# A minibinder for the Endozoicomonas tail protein

The target is a tail protein from Endozoicomonas, possibly a single domain of it.

Target sequence: MKLLQGLSAHLLGKSRLKRENFHALADKGELTLTGKHLGNGIELARFKYDGVIQIERYPGDAFEIMAQVMGWLSEHDTDREHLELAEPEINIDLNDRTTADIELVVEFDEPIQLIPDPEGSISAYGQQWRVDTVPIDIAEELDDMEGITDGGIG

Starting binder: DDDDYPIVYGKLEFMTKAQLYRALRIYLLQLKRLMKKFKENGGKMTKKEREKFIHSAEKVVEILEVLEKRSQ

Backbone model:
């Protein structure tokens, strides 16, 4: 659930959100077995889900949240058009003159990738594997992804 | 442990109590929003809104059943 985690971290880091008022859930998860060879490993499956985010009593402009979501998706989820994913849904309720309740529903489709590992916990296709990102011929991209994990989303 | 902001997912039976309460809050907020729209819309819902209502309501019941089983 790398994409929902990344989006959540972005919103918590870039907005006037309080952690206590931010809630995220992966809903309606579906697994599809693909078994696609990637050269340095395999794609075992695709995990399609709805990322549901509830923001309570946001003190800023909800258009700021909309822009942050769309901006982040355009940079970090570039496969959306190819995967024909639904457009993000946003619902806004004004609680009073100073805050709003915001719901985001964002469809995601993520690969579950396997790398060969004789001591791995995953048995498939007559061998052992571990869950990891299959390296492509660009090692710098893997290093960049390792730098994203701190910021209040696990 | 505190560094992880939990995104809740998976089977309800395997969730921690904290995860169950977070999931419950999300579905209750969805229901609250839908009920407000229903009242404002003269007692009408679209097909999408009805499906979302049913889904959220089912999840609330399921979560409460798991919590009840654990409270004995």
């Amino acid at each position: 659930m790398k994409l929902l985690q990344g989006l959540s971290a972005h919103l918590l880091g870039k907005s006037r959100l309080k952690r206590e008022n931010f809630h995220a859930l992966a809903d309606k998860g579906e697994l599809t077995l693909t078994g696609k060879h990637l050269g340095n490993g395999i794609e075992l499956a695709r995990f399609k889900y709805d990322g549901v985010i509830q923001i309570e009593r946001y003190p800023g402009d909800a258009f700021e949240i909309m822009a942050q979501v769309m901006g982040w998706l355009s940079e970090h989820d570039t496969d959306r058009e190819h995967l024909e994913l639904a457009e993000p849904e946003i619902n806004i309720d004004l609680n009073d003159r100073t805050t709003a309740d915001i719901e985001l529903v964002v469809e995601f489709d993520e690969p579950i990738q396997l790398i060969p590992d004789p001591e791995g916990s995953i048995s498939a296709y007559g061998q052992q594997w571990r869950v990891d990102t299959v390296p492509i011929d660009i090692a710098e991209e893997l290093d960049d992804m390792e730098g994203i994990t701190d910021g209040g989303i696990g | 442990d505190d560094d992880d902001y939990p995104i809740v997912y998976g089977k309800l039976e395997f969730m921690t109590k904290a995860q169950l309460y977070r999931a419950l809050r999300i579905y209750l907020l969805q229901l609250k929003r839908l009920m407000k729209k229903f009242k404002e819309n003269g007692g009408k819902m679209t097909k999408k809104e009805r499906e979302k209502f049913i889904h959220s309501a089912e999840k609330v019941v399921e979560i409460l059943e798991v919590l009840e089983k654990r409270s004995q």

All structures and binding outcomes here are computed predictions, with no measurements behind them.

## L29N and R33M

Both mutations lie in binder helix 1. L29 rests against target Q54 and E56, while R33 hydrogen-bonds to target Q54, touches N91 and forms salt bridges with D93 and E103.

The model sees essentially no change, so the starting design remains the incumbent. N29 and the binder's I26 backbone gain hydrogen bonds to target Q54, whereas M33 lies against target N91 and E103 without pairing charges. A benefit and a cost may cancel.

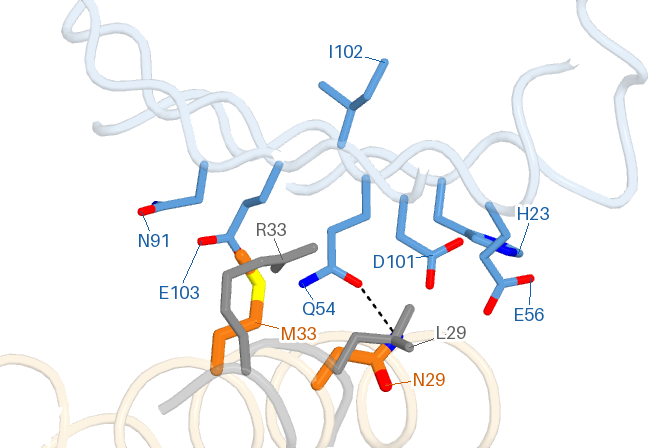
L29N and R33M near target Q54, E56, N91 and E103, with old side chains gray, new ones orange and target residues blue. In every panel, a dashed line is a polar contact in that particular model; some don't hold up in repeat predictions, and the text doesn't count them.

## I7V and L29N

L29N again replaces the leucine beside target Q54 and E56. In the binder's N-terminal loop, I7V shortens a side chain touching target L4, Q5, A24 and L25.

This candidate is more likely to bind, by the model, and becomes the incumbent. V7 retains target L4 and A24, and N29 hydrogen-bonds to target Q54 and E56. An amide plausibly suits that polar patch better than leucine, although valine may also contribute.

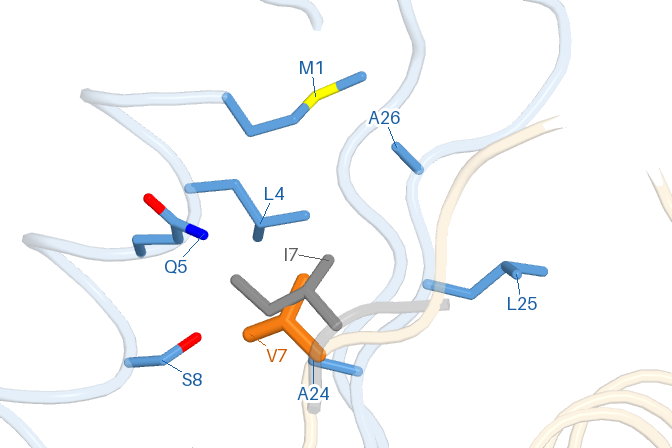
I7V among target L4, Q5, A24 and L25.

## D2N and N29L

Binder D2, in the loop, has no stable partner. N29L restores leucine in place of the amide bonded to target Q54 and E56.

A large predicted loss follows. N2 stays free, and L29 touches the same target residues without hydrogen bonds. Losing those bonds is the likeliest cause, though the loop's charge changes too.

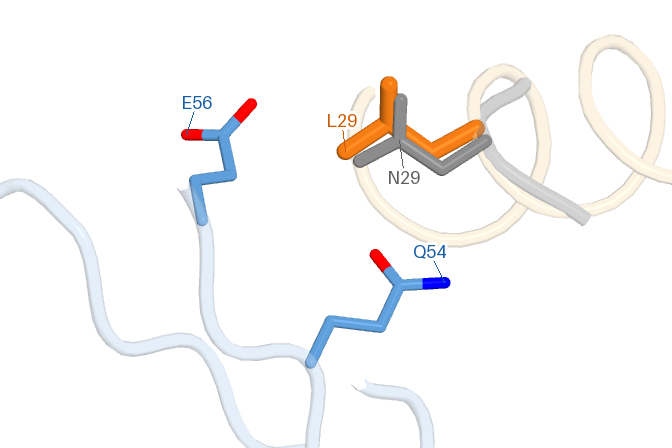
N29L beside target Q54 and E56.

## D1S, R33M and M45L

In the incumbent, R33 touches target N91 and forms a salt bridge with E103. The binder's loop residues D1 and M45 make no lasting contact.

The candidate is less likely to bind, by the model. M33 reaches both target residues but cannot complement the glutamate's charge. That may explain the decline, which comes despite a new salt bridge from binder K36 to target D93.

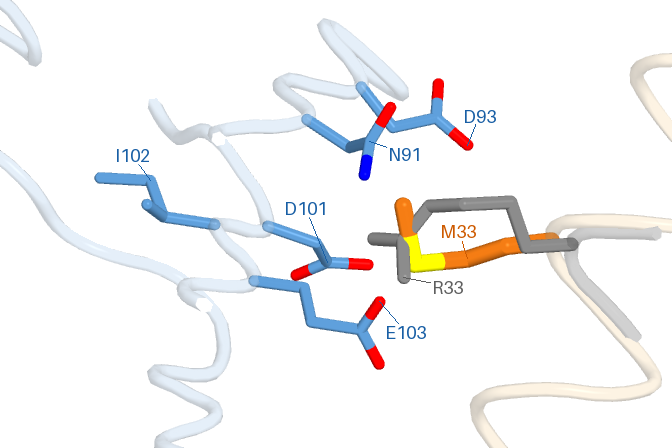
R33M near target N91, D93 and E103.

## Y27W and H55F

Binder Y27 in helix 1 and H55 in helix 2 both hydrogen-bond to target D27. Their rings also touch target L25 and K28, respectively.

The predicted loss is large, and the binder cannot be placed reliably. Phenylalanine cannot donate a hydrogen bond, and tryptophan's donor sits differently from tyrosine's, so the pair may leave the aspartate unsatisfied.

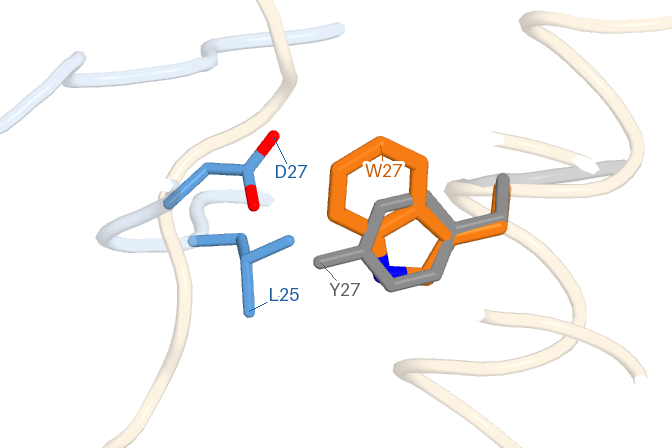
Y27W laid onto the incumbent's pose, beside target L25 and D27.

## D1N, D2Y and R33K

The binder's unengaged terminal aspartates are replaced, along with R33, the partner of target N91 and E103.

The result is a predicted loss. The binder shifts, Y2 meets target L12, and K33 pairs with target D93 instead of E103. Binder K52 also loses its salt bridge to target E89. Positive charge alone may not reproduce arginine's role, though the new tyrosine could also drive the shift.

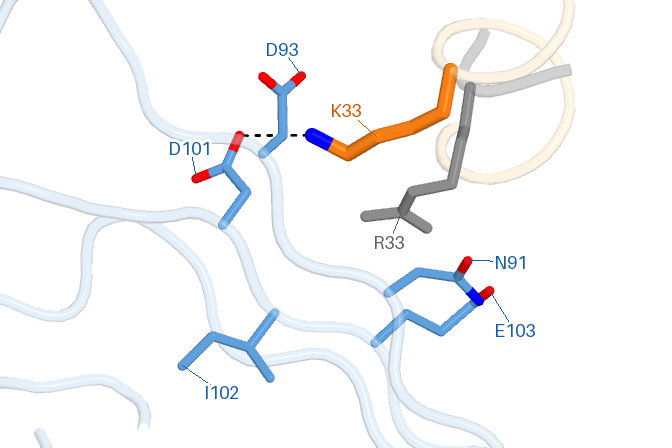
R33K near target N91, D93 and E103.

## Y5V and Y27L

The incumbent's loop residue Y5 has no settled contact, whereas its Y27 lies against target L25 and hydrogen-bonds to D27.

By the model, binding becomes far less likely, with no dependable arrangement of the complex. Removing the ring and hydroxyl at position 27 seems the stronger explanation, but Y5V cannot be cleared.

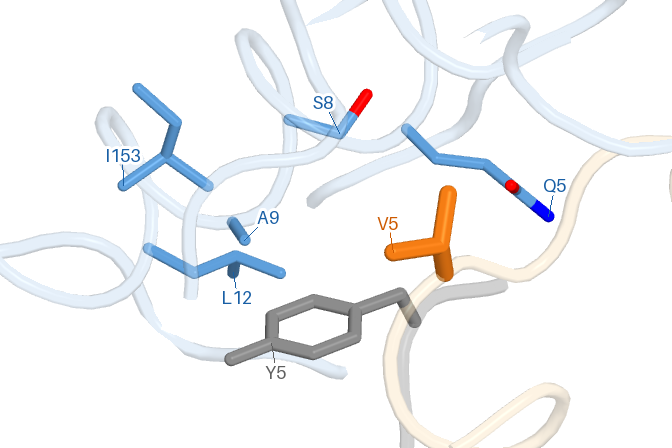
Y5V with target Q5, S8, A9 and L12.

## Y9F and K52E

Y9, in the binder loop, touches target M1. K52, in helix 2, forms a salt bridge with target E89.

This pair brings a large predicted loss and leaves the binder's position uncertain. Reversing a charge beside the target's glutamate probably creates repulsion, a more obvious cost than deleting the tyrosine hydroxyl.

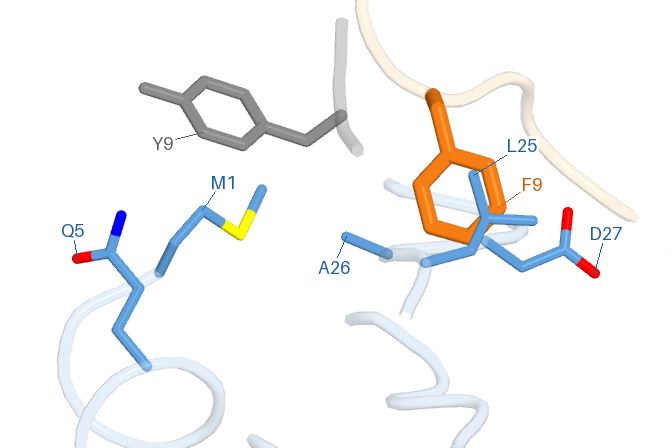
Y9F overlaid on the incumbent's pose, near target M1 and A26.

## D1S, Y9F and R25E

Binder D1 is free and Y9 touches target M1. R25, in helix 1, lies against and hydrogen-bonds to target H23 and pairs with E56, although the target's positive R57 is close.

The candidate is much less likely to bind, by the model. F9 adds contacts with target A26 and F47, but E25 loses the histidine and brings negative charge near target E56, which also loses its bond to binder N29. This disruption probably outweighs the added packing.

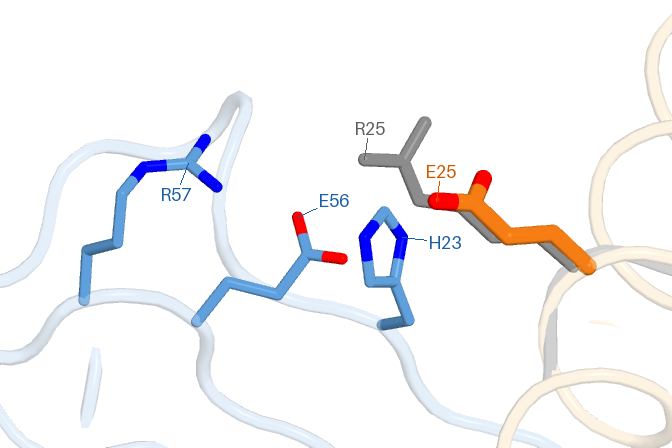
R25E beside target H23, E56 and R57.

## R25L, Y27R and R33N

These mutations all fall in binder helix 1, where R25 engages target H23 and E56, Y27 meets target L25 and D27, and R33 reaches target N91 and E103.

A large predicted loss results, with no trustworthy structure to inspect. Giving up both arginines' salt bridges is a plausible cause, inseparable here from losing the tyrosine.

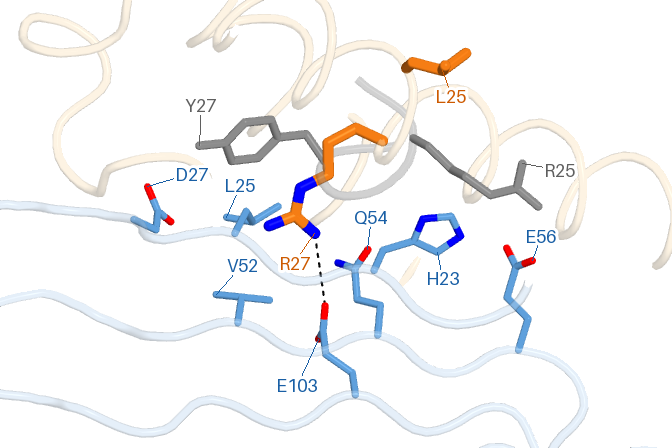
R25L and Y27R with target H23, L25, D27 and E56.

## D2N, Y9K and R25Q

The binder loop changes at the unengaged D2 and at Y9, which touches target M1. Glutamine replaces R25, the partner of target H23 and E56.

The model finds binding far less likely and settles on no clear pose. Glutamine can hydrogen-bond but cannot form a salt bridge, which may matter, as may the loss of the loop's aromatic ring.

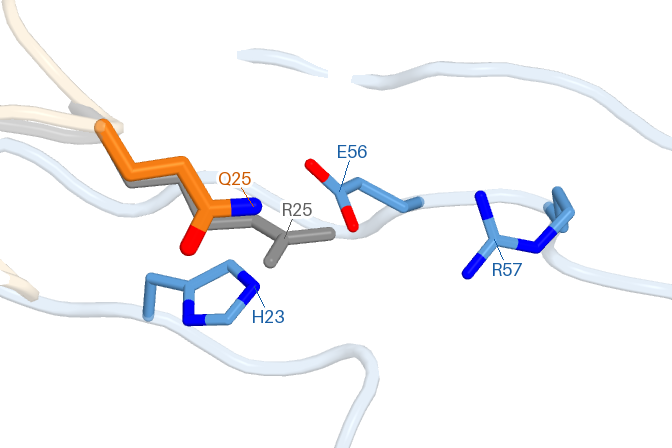
R25Q laid onto the incumbent's pose, near target H23, E56 and R57.

## R25L, R33K and K52N

Binder R25, R33 and K52 form salt bridges with target E56, E103 and E89, respectively.

Replacing them gives a large predicted loss, and the new contacts cannot be read reliably. Of these positions only 33 stays positive, so the helices probably complement the acidic surface less well.

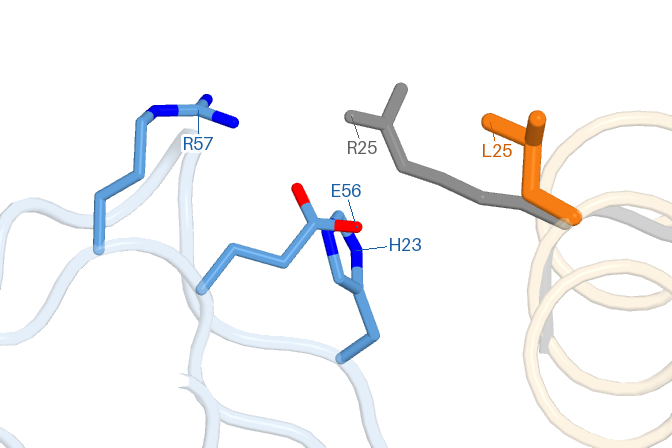
R25L superposed on the incumbent's pose, beside target H23, E56 and R57.

## P6F and N29L

P6, in the binder loop, rests on target F22, while binder N29 hydrogen-bonds to target Q54 and E56.

This candidate is less likely to bind, by the model. In a shifted pose, F6 only grazes target A24 and L29 offers packing alone. Hydrogen bonds from binder R25 and the I26 backbone also disappear. The large ring apparently gains too little to repay the lost polar contacts.

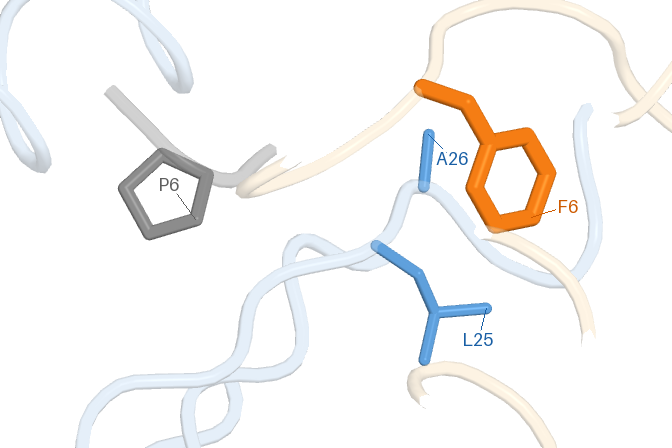
P6F near target L25 and A26, with the incumbent laid onto the new pose.

## D1E and R33A

D1E lengthens a free residue at the binder's tip. R33A truncates the side chain that touches target N91 and pairs with E103.

The predicted loss is large, and no convincing complex emerges. Because D1E is conservative, suspicion falls on alanine, which has neither the reach nor the charge of arginine.

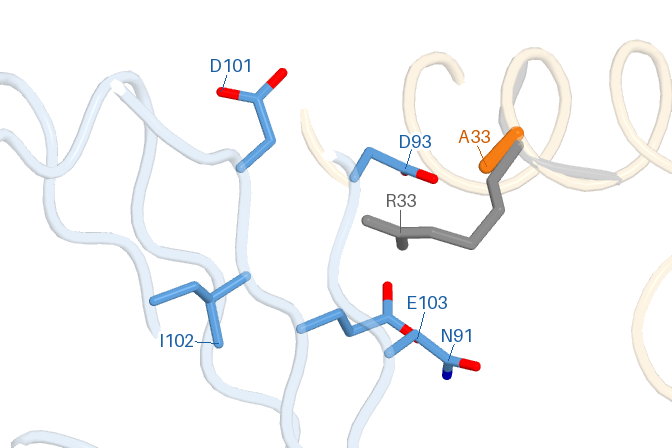
R33A overlaid on the incumbent's pose, near target N91, D93 and E103.

## P6L, Y21E and K52R

Binder P6 touches target F22, Y21 in helix 1 has no regular partner, and K52 pairs with target E89.

The combination is a predicted gain and becomes the incumbent. L6 nestles against target L4, Q5 and A24, R52 keeps the salt bridge, and E21 remains unengaged. The pose shifts: binder Y5 now meets target S8, R19 and F22, and binder V7 pairs its backbone with target A24 and A26. Replacing rigid proline may let the loop settle into this strand-like register, though no mutation is tested alone.

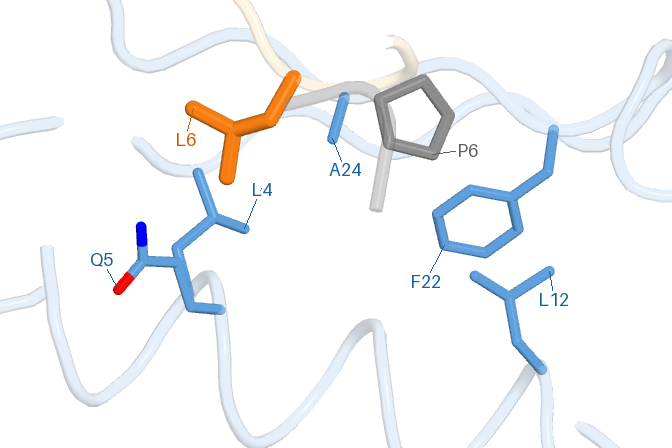
P6L among target L4, Q5, F22 and A24.

## V7I, V8S and R52A

Besides its backbone pairing, binder V7 touches target L25. Neighboring V8 contacts target M1 and A26, and R52 pairs with target E89.

By the model, the candidate is far less likely to bind. I7 keeps backbone bonding only to target A24, S8 scarcely reaches target M1, and A52 has no partner. A loosened loop and the missing salt bridge may both contribute.

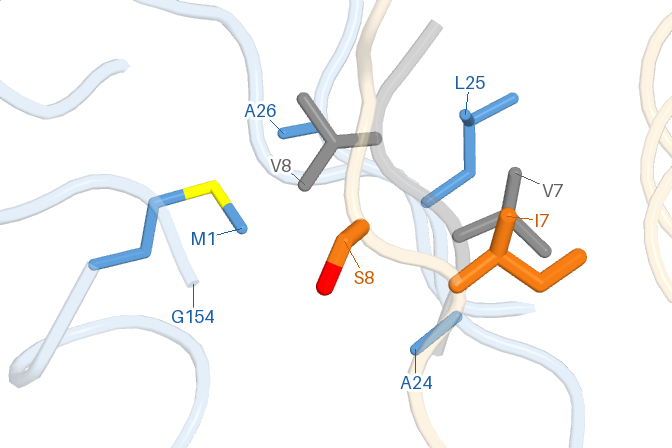
V7I and V8S beside target M1, A24, L25 and A26.

## V7Y, A23V and R25L

Binder V7 rests on target L25, which A23 in helix 1 only brushes. Binder R25 holds target H23 and E56.

The outcome is a large predicted loss. Y7 preserves the backbone pairing but loses the side-chain packing, and V23 adds little. The new leucine merely skims target Q54 and E56. Losing arginine's polar contacts fits the earlier results at position 25, although tyrosine may also be too bulky.

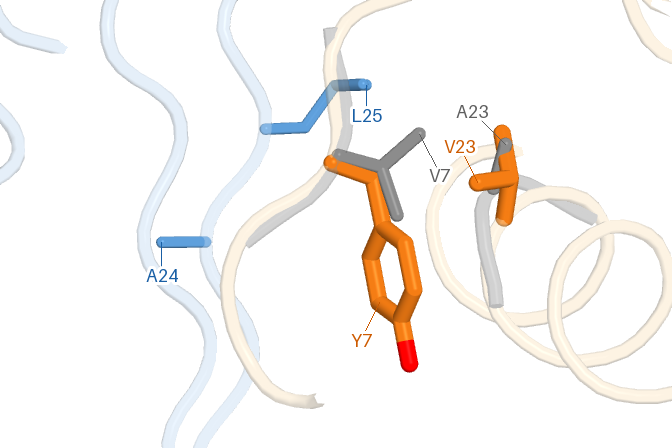
V7Y and A23V near target A24 and L25.

## D3L, V8P and Q30R

In the binder loop, D3 grazes target R19 and V8 touches target M1 and A26. Q30, in helix 1, lies against target E103.

This candidate is more likely to bind, by the model, and replaces the incumbent. R30 forms salt bridges with target D27 and E103, L3 meets target Q5, and P8 retains target M1. Binder D4 also pairs with target R19, while Y9 trades a backbone bond for packing against target A26 and D27. A positive charge between acidic side chains is an attractive explanation, but the loop mutations may share the credit.

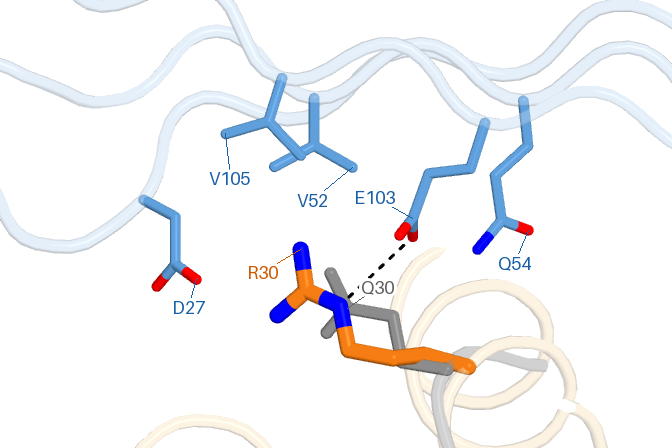
Q30R with target D27, Q54 and E103.

## The final design

The last candidate is the best overall, a large predicted gain over the start. It carries D3L, P6L, I7V, V8P, Y21E, L29N, Q30R and K52R.

Final binder: DDLDYLVPYGKLEFMTKAQLERALRIYLNRLKRLMKKFKENGGKMTKKERERFIHSAEKVVEILEVLEKRSQ

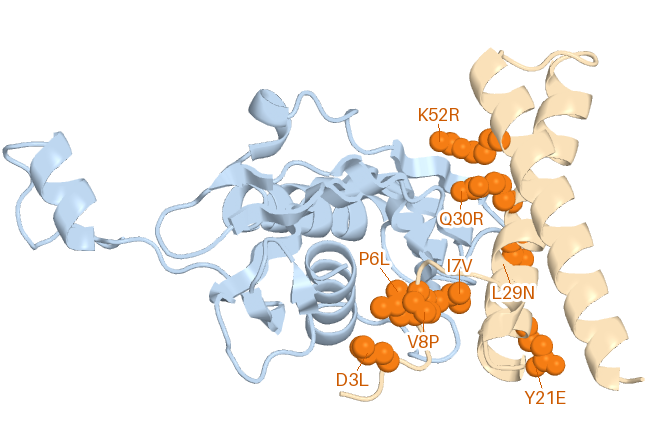
The final complex, with the target pale blue, the binder pale orange and side chains that differ from the start as orange spheres.

## What this target wants

The predictions favor helices that present long, positive side chains to the target's acids: binder R25 to target E56, R30 to D27 and E103, R33 to E103, and arginine or lysine at 52 to E89. They also favor hydrogen-bonding partners, with asparagine at binder position 29 for target Q54 and E56, and binder Y27 and H55 for target D27.

In the binder loop, the preferred arrangement pairs backbone with target A24 and A26. Around that pairing, binder Y5, L6, V7, P8 and Y9 supply aromatic and aliphatic packing against target residues including M1, L4, F22, L25 and F47.

Because mutations always come in groups, individual preferences remain inferences. On that basis, the predictions argue against acids at binder positions 25 and 52, removing the positive charge at 25, 33 or 52, leucine at 29, replacing Y27, and enlarging V7.